Engineer: The target is a biotin/lipoyl attachment domain-containing protein from the Bacteroidota/Chlorobiota group, and the binder is an antibody Fv, numbered sequentially along each chain.

Target: MKKEKAESEESLYTGLVIDNIEYQTLITKKYSNRKAYTALNPRLLTAFIPGTMTDVFVVAGQEVKAGECLAILEAMKMLNEIKSPFDTKVKEVNVQKGDRVTKNHVLIELE

Starting design: VH: QVQLQESGPGLVKPSQTLSLTCTVSGYIKTNGYLWNWIRQHPGKGLEWIGYINLAGITDYNPSLKSRVTISRDTSKNQFSLKLSSVTAADTAVYYCARKGIYSFYWGQGTLVTVSS VL: DVVMTQSPLSLPVTLGQPASISCRSSQSFDDSDIELAFEWFQQRPGQSPRLLIYGISNRASGVPDRFSGSGSGTDFTLKISRVEAEDVGVYYCYQESVDTYTFGQGTKLEIK

A model of the two together, with the target as the first chain:
């Protein structure tokens, strides 16, 4: 039912650009008006907003590069890319396509 | 099968800090879960207090946020609740719980009474 | 913010008969810009709650198929197709949004 919001689509579509900190900061300010976020472990990629995993592209043990999209989280009818902040190996994948996740679930762990 | 067990004092005086620990055993992996505290007031039902995740990120019930701290000790498979400046209104059974995508496991609960 | 209202609060049922518990939210899940999650819990006498239904309609592991959940918008329902003695207890609905995690007030199911 809801129309796509043109003014914010591109920024929200890029999802996690470098690490989880930027993604978490943006959404925390928008929805909770909270100053509750803390320094994040960049090896733990979390859901900053509830949503549905529309795609998961990686498995445990897979080598990934900085900036590589590992999964897509659909939240508020926007597609959010979950990206690796550096060259590394995937340690654990805690989600699969179709999963509905709540805020702050750890989606993917990196080594 | 995961098991959660709450521990701490059952009696706390007004204005003191309520402090509880949840000890976690019998689970496969810790990743991907939210570690919750929830309480059940006499005659009123259930109230969510807050959670902590593997990264140390917390979220708290806005009505309690100024008084609540949830923390983890990963070396002991434990997470803790501190609720400061308690009153009789904080008397409840306190539960810890682990939330996954497909699961929500609760501890046994521990009664905490706030009384002079 | 989101208030979950259950009805009935007390539900006497004859063994073997169906039971239905309603939960109504103060905000529509269909019209919200916020993704919401919805669960049902069962608390048997003297026990901790346990998860029955997650994601509105999915049975948790170990939950008998006589339990089912449904709903959308503001209206959600838990049904028990044939009540058994072990089903006595209090049933809670629960919603999760970005900032709001609230329970319904509970429905006490009793065998009459």
């Amino acid at each position: 039912m809801k129309k796509e919001k043109a003014e914010s689509e591109e920024s929200l579509y890029t999802g996690l650009v470098i690490d989880n900190i930027e993604y978490q900061t943006l959404i925390t300010k928008k929805y909770s008006n909270r100053k509750a976020y803390t320094a994040l472990n960049p090896r733990l990629l979390t859901a900053f907003i509830p949503g549905t995993m529309t795609d998961v592209f990686v498995v445990a043990g897979q080598e990934v590069k900085a900036g590589e999209c590992l999964a897509i989280l659909e939240a508020m009818k926007m597609l959010n890319e979950i990206k690796s902040p550096f060259d590394t190996k995937v340690k654990e994948v805690n989600v699969q396509k179709g999963d509905r996740v709540t805020k702050n679930h750890v989606l993917i762990e990196l080594e | 099968q995961v098991q959660l067990q709450e521990s701490g004092p059952g009696l706390v005086k007004p204005s003191q800090t309520l402090s509880l620990t949840c000890t976690v055993s019998g689970y496969i992996k810790t990743n991907g879960y939210l570690w919750n505290w929830i309480r059940q007031h006499p005659g009123k039902g259930l109230e969510w207090i807050g959670y902590i995740n593997l990264a140390g990120i917390t979220d708290y019930n806005p009505s309690l946020k100024s008084r609540v701290t949830i923390s983890r000790d990963t070396s002991k498979n434990q997470f803790s609740l501190k609720l400061s400046s308690v009153t009789a209104a904080d008397t409840a059974v306190y539960y810890c719980a682990r939330k996954g995508i497909y699961s929500f496991y609760w501890g046994q609960g521990t009664l905490v009474t706030v009384s002079s | 913010d989101v208030v979950m209202t259950q009805s009935p609060l007390s539900l006497p049922v004859t063994l073997g008969q169906p039971a239905s518990i309603s939960c109504r939210s103060s905000q529509s899940f269909d019209d919200s810009d916020i993704e919401l999650a919805f669960e049902w819990f069962q608390q048997r006498p003297g026990q901790s709650p346990r998860l029955l239904i997650y994601g509105i309609s999915n049975r948790a592991s170990g939950v008998p198929d006589r339990f089912s959940g449904s709903g959308s918008g503001t209206d959600f329902t838990l049904k028990i197709s044939r009540v058994e003695a072990e089903d006595v207890g209090v049933y809670y609905c629960y919603q999760e949004s970005v900032d709001t995690y609230t329970f319904g007030q509970g429905t006490k199911l009793e065998i009459k």

How does it sit?

Analyst: The VH loops gather around the target's K103–H105 loop and reach its E92–V101 stretch, L44 and E109. VL meets target Y31, R34, P50, R100 and K103. Every structure and outcome here is a computed prediction about the interface, not a measurement.

Engineer: Weaker or stronger: the binder with K to R at VH position 29 and I to D at VL position 34?

Analyst: Weaker, by prediction. VH R29 keeps lysine's salt bridge to target E92, and VH N31 gains a hydrogen bond to that glutamate. But VL I34 rests against target Y31, whereas aspartate only grazes target P50. Losing that hydrophobic contact may be the cost.

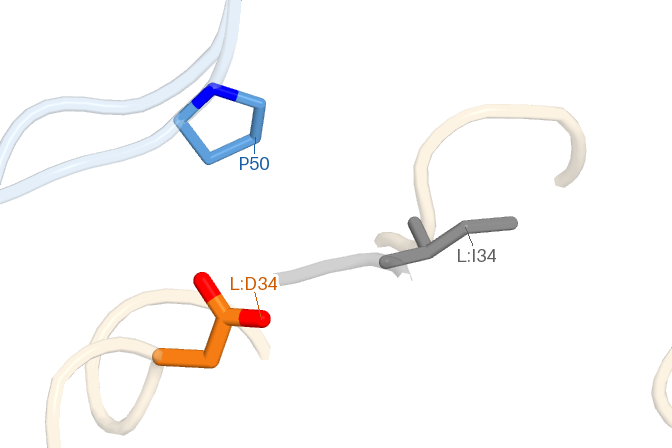
VL I34D near target P50, with the old binder overlaid on the new pose: old side chain gray, new orange, target residues blue. Here and below, any dashes link polar atoms that lie close in one sampled model; the text goes by what most predictions agree on, which may be fewer bonds.

Engineer: What is the expected affinity change for Y to F at VH position 102 with Y to L at VL position 101?

Analyst: A large decrease, with no reliable pose. VH Y102 hydrogen-bonds to target Q96 and D99, and phenylalanine lacks its hydroxyl. VL Y101 only brushes target K103, so I suspect the hydroxyl, though the mutations aren't separated.

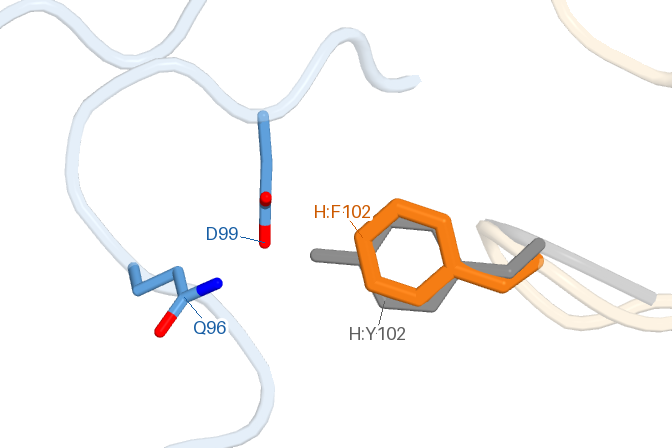
VH Y102F with target Q96 and D99.

Engineer: With G to E at VH position 56 and D to G at VL position 99, is the variant going to bind worse?

Analyst: No, it is predicted to bind about equally. VH G56 skims target T38, VL D99 forms salt bridges with target R34 and K103, and neither replacement holds a steady contact. Those bridges seem dispensable, perhaps because water competes for exposed charges. The starting design remains the incumbent.

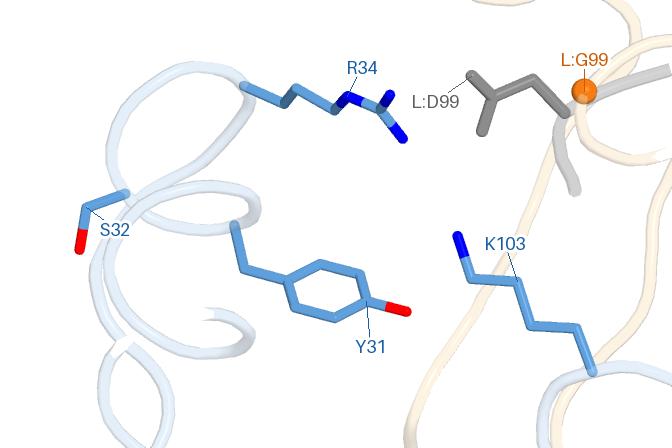
VL D99G with target Y31, S32, R34 and K103.

Engineer: Before I order Y to W at VH position 51 with I to M at VH position 101, do they hurt binding?

Analyst: Yes, predicted binding suffers badly, and the pose is uncertain. VH Y51 hydrogen-bonds to target N104 and the K103 backbone, while VH I101 lies against target D99 and V101. Tryptophan may be too bulky, or flexible methionine may fit less snugly than branched isoleucine.

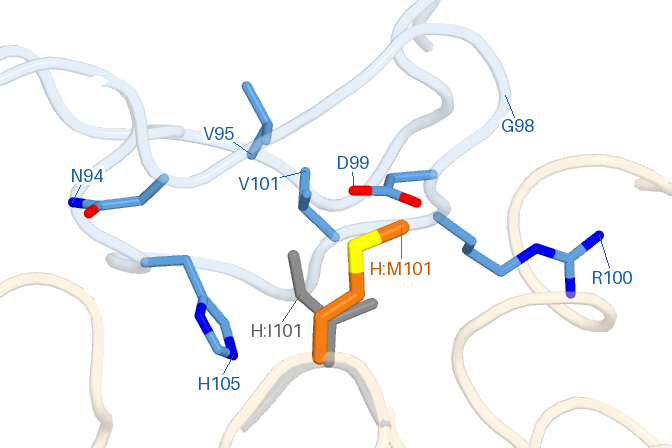
VH I101M overlaid on the incumbent's pose, near target D99, V101 and H105.

Engineer: Weaker or stronger with N to D at VH position 53 and G to D at VH position 100?

Analyst: Much weaker in the prediction, with no dependable placement. VH N53 hydrogen-bonds to the target N104 backbone, and aspartate cannot donate as an amide does. VH G100 just reaches target H105, where a charged side chain may not fit.

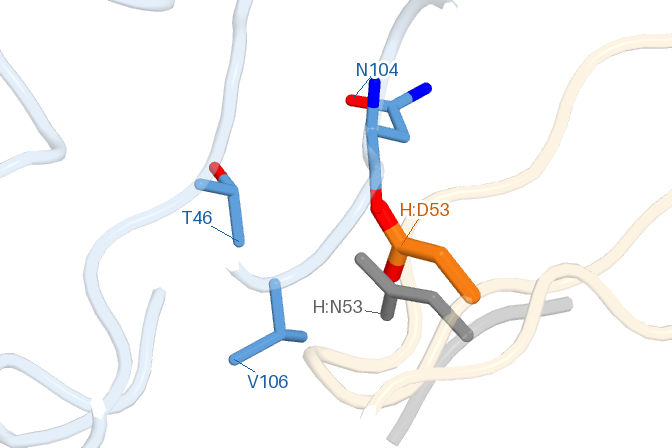
VH N53D overlaid on the incumbent's pose, with target T46, N104 and V106.

Engineer: What affinity change is expected from N to Y at VH position 31 and V to E at VL position 98?

Analyst: A steep decrease, and no trustworthy pose. VH N31 hydrogen-bonds to target N94 and E109, bonds a large ring could disrupt. VL V98 sits against target Y31 and P50, a largely nonpolar patch that probably suits glutamate poorly.

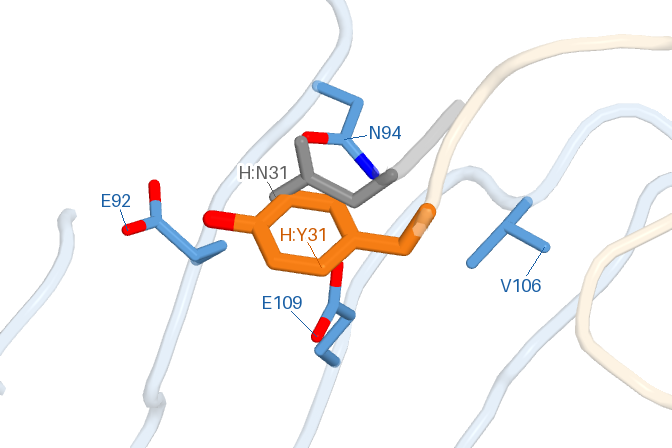
VH N31Y overlaid on the incumbent's pose, with target E92, N94, V106 and E109.

Engineer: Will G to F at VH position 32 with L to G at VH position 34 bind worse?

Analyst: Yes, far worse as modelled, with the pose unresolved. VH G32 makes a backbone hydrogen bond to target H105, and VH L34 covers target N104 and H105. The pair plausibly crowds one spot while hollowing out the other.

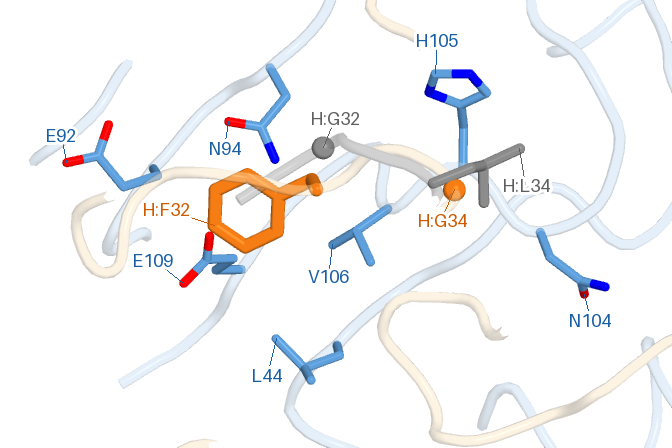
VH G32F and L34G overlaid on the incumbent's pose, near target N104, H105 and V106.

Engineer: Before N to S at VH position 31 and Y to Q at VH position 51 go on the order sheet, do they hurt binding?

Analyst: No, they are predicted to help greatly, and this becomes the incumbent. VH S31 keeps the hydrogen bonds to target N94 and E109 and adds packing against V106. VH Q51 keeps the bond to the target K103 backbone but releases N104, which now bonds to VH D59. The pose shifts, breaking the salt bridges from VH K29 to target E92 and VL D99 to target K103. Smaller side chains may let the Fv settle better, but neither mutation alone can take credit.

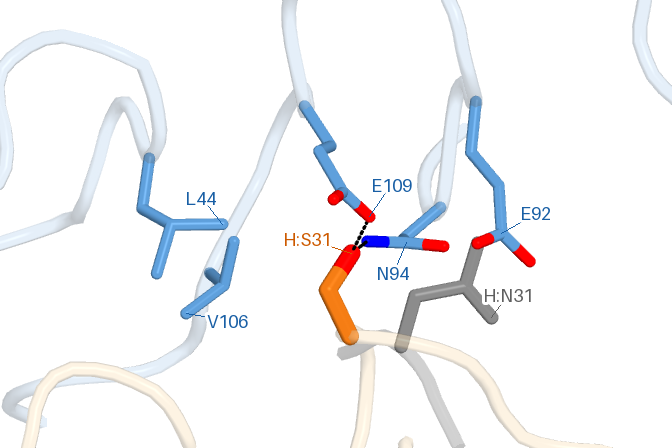
VH N31S with target E92, N94, V106 and E109.

Engineer: Weaker or stronger with L to Y at VH position 54 and I to L at VH position 57?

Analyst: Stronger, by prediction, so both carry forward in the new incumbent. VH 54 meets target L44 before and after, and VH 57 likewise meets target N104, its partner since the shift. A broader ring or different branching may fit better, but the unchanged partners don't explain the gain.

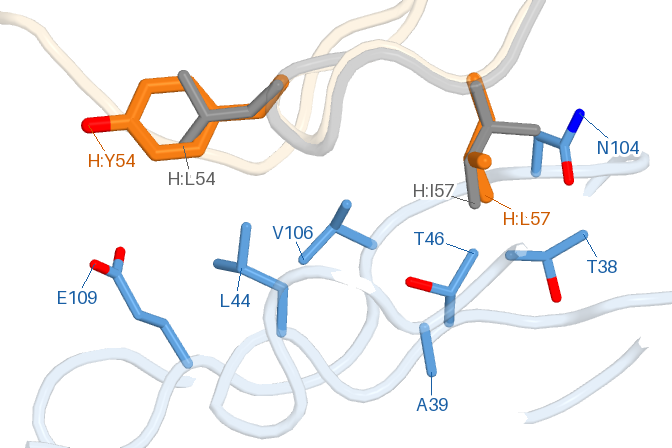
VH L54Y and I57L near target L44, T46, N104 and V106.

Engineer: What is the expected affinity change for Y to D at VH position 54 with L to I at VL position 36?

Analyst: None to speak of, so the incumbent stays. Aspartate gives up most of tyrosine's contact with target L44, while VL I36 retains the backbone hydrogen bond to target R100. The pose moves: VH Q51 loses target K103, and VH T30 and S31 lose contacts with target E92. New hydrogen bonds from VH K29 to target N94 and VH T30 to target E109 may compensate.

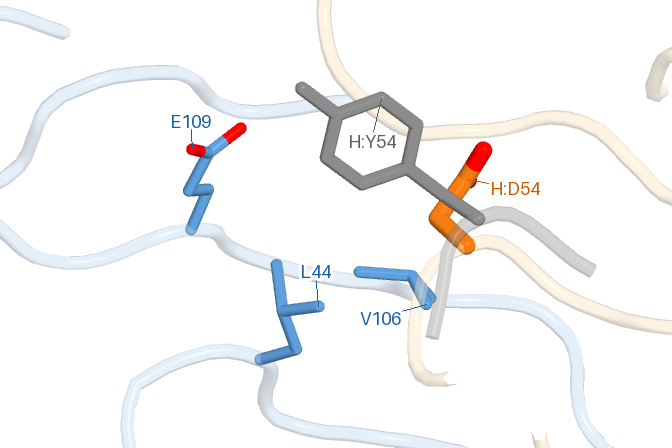
VH Y54D with target L44, V106 and E109.

Engineer: Is G to P at VH position 32 with L to Y at VH position 34 going to bind worse?

Analyst: Yes, predicted binding is much worse, with no credible pose. VH G32 now lightly touches target N94, H105 and V106, and VH L34 leans on target N104. Proline could distort the loop, and tyrosine could overfill leucine's space.

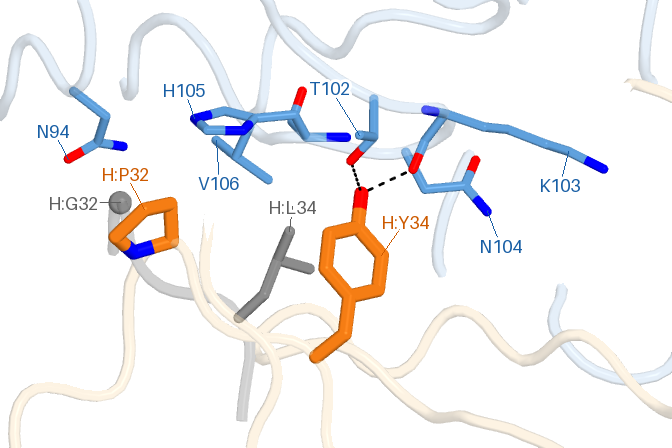
VH G32P and L34Y near target N94, N104, H105 and V106.

Engineer: Before I order L to Q at VH position 34 with E to Q at VL position 35, do they hurt binding?

Analyst: Yes, severely in the prediction, and no pose is convincing. Glutamine puts a polar group where VH L34 meets target N104. VL E35 now lies against target P50 and forms a salt bridge with R100, which a neutral amide cannot. Either loss could be responsible.

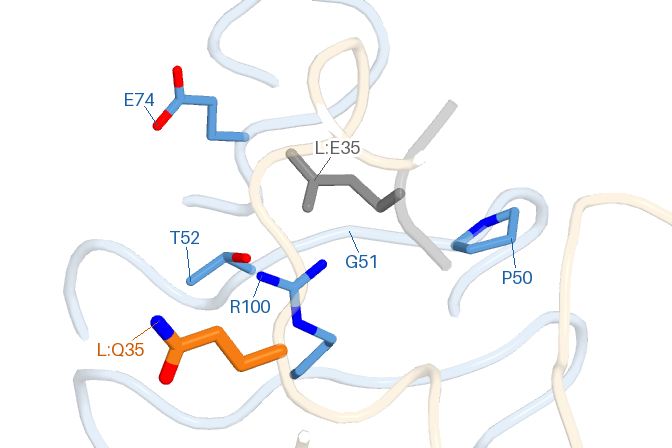
VL E35Q overlaid on the incumbent's pose, near target P50 and R100.

Engineer: Weaker or stronger with Q to R at VH position 51 and E to K at VL position 96?

Analyst: Far weaker as computed, without a reliable placement. VH Q51 bonds to the target K103 backbone, and VL E96 rests on target T102. Both mutations bring positive charge toward that lysine, so repulsion is plausible.

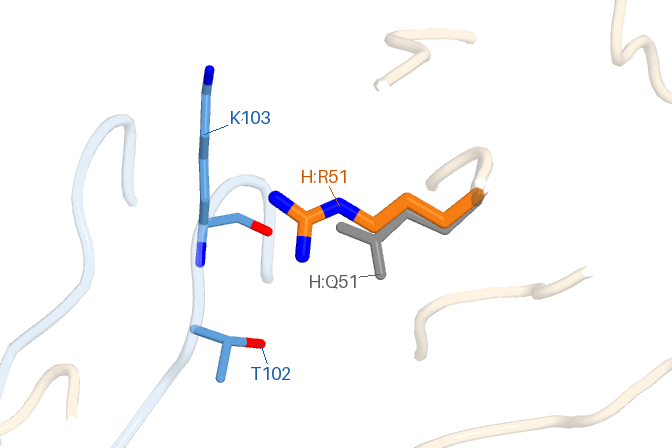
VH Q51R overlaid on the incumbent's pose, with target T102 and K103.

Engineer: What affinity change is expected for N to Y at VH position 53 and D to E at VH position 59?

Analyst: A large decrease, with the pose in doubt. VH N53 bonds to the target N104 backbone, while VH D59 forms a salt bridge with target K103 and a hydrogen bond with N104. Both replacements are longer and may overshoot, even though glutamate keeps the charge.

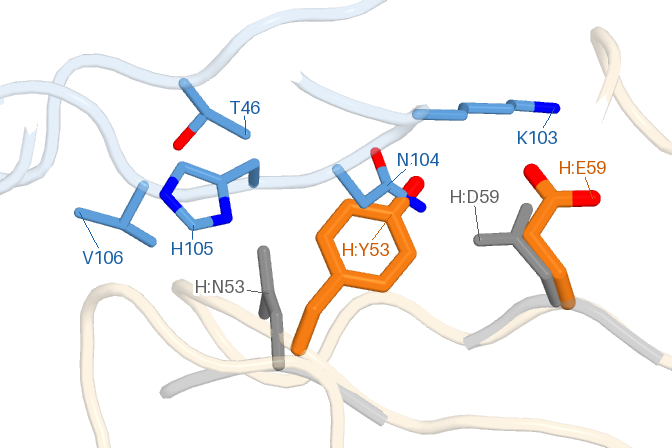
VH N53Y and D59E near target K103, N104 and H105.

Engineer: Will L to S at VH position 34 with L to I at VL position 36 bind worse?

Analyst: Yes, far worse by prediction. Serine loses leucine's contact with target N104, and VL I36 only grazes target R100, without the backbone bond. The pose shifts, costing VH Q51 its bond to target K103, VH D59 its packing there, and VH K99 its contact with target T102. VL I36 is tolerated in an earlier trial, so serine is the likelier cause.

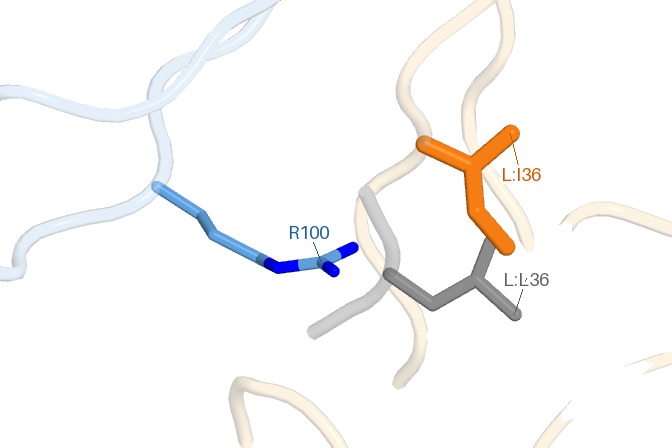
VL L36I with target R100.

Engineer: Which design is best overall?

Analyst: The incumbent carrying VH N31S, Y51Q, L54Y and I57L, with VL unchanged. It is predicted to bind far better than the start, with a confidently modelled interface.

Final design: VH: QVQLQESGPGLVKPSQTLSLTCTVSGYIKTSGYLWNWIRQHPGKGLEWIGQINYAGLTDYNPSLKSRVTISRDTSKNQFSLKLSSVTAADTAVYYCARKGIYSFYWGQGTLVTVSS VL: DVVMTQSPLSLPVTLGQPASISCRSSQSFDDSDIELAFEWFQQRPGQSPRLLIYGISNRASGVPDRFSGSGSGTDFTLKISRVEAEDVGVYYCYQESVDTYTFGQGTKLEIK

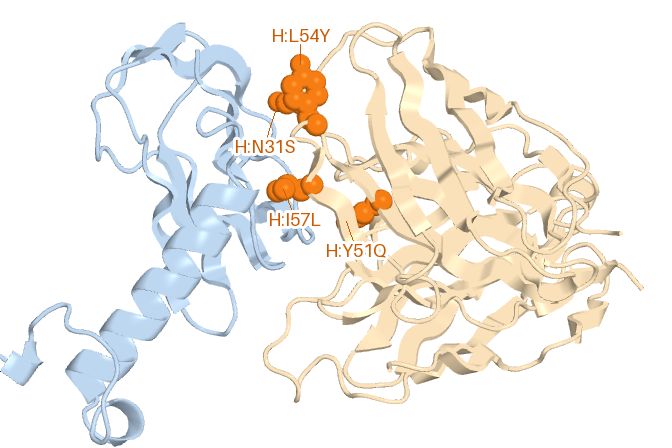
The final complex, target pale blue and binder pale orange, with side chains that differ from the start as orange spheres.

Engineer: So what does this target want from a binder?

Analyst: The predictions favor a close fit around target K103 and N104: leucine at VH 34 and 57, neutral amides at VH 51 and 53, and aspartate at VH 59. They favor small, polar VH S31 facing target E92, N94 and E109, the VH Y102 hydroxyl toward target Q96 and D99, and VH I101 beside target D99 and H105. VL contributes acidic E35 at target R100 and nonpolar V98 at target P50. VH 54 and VL 99 look more forgiving.

Because the mutations come in pairs, each preference is an inference. The predictions argue against replacing VH G32 or L34, adding bulk at VH 31, 51 or 53, and bringing positive charge near target K103.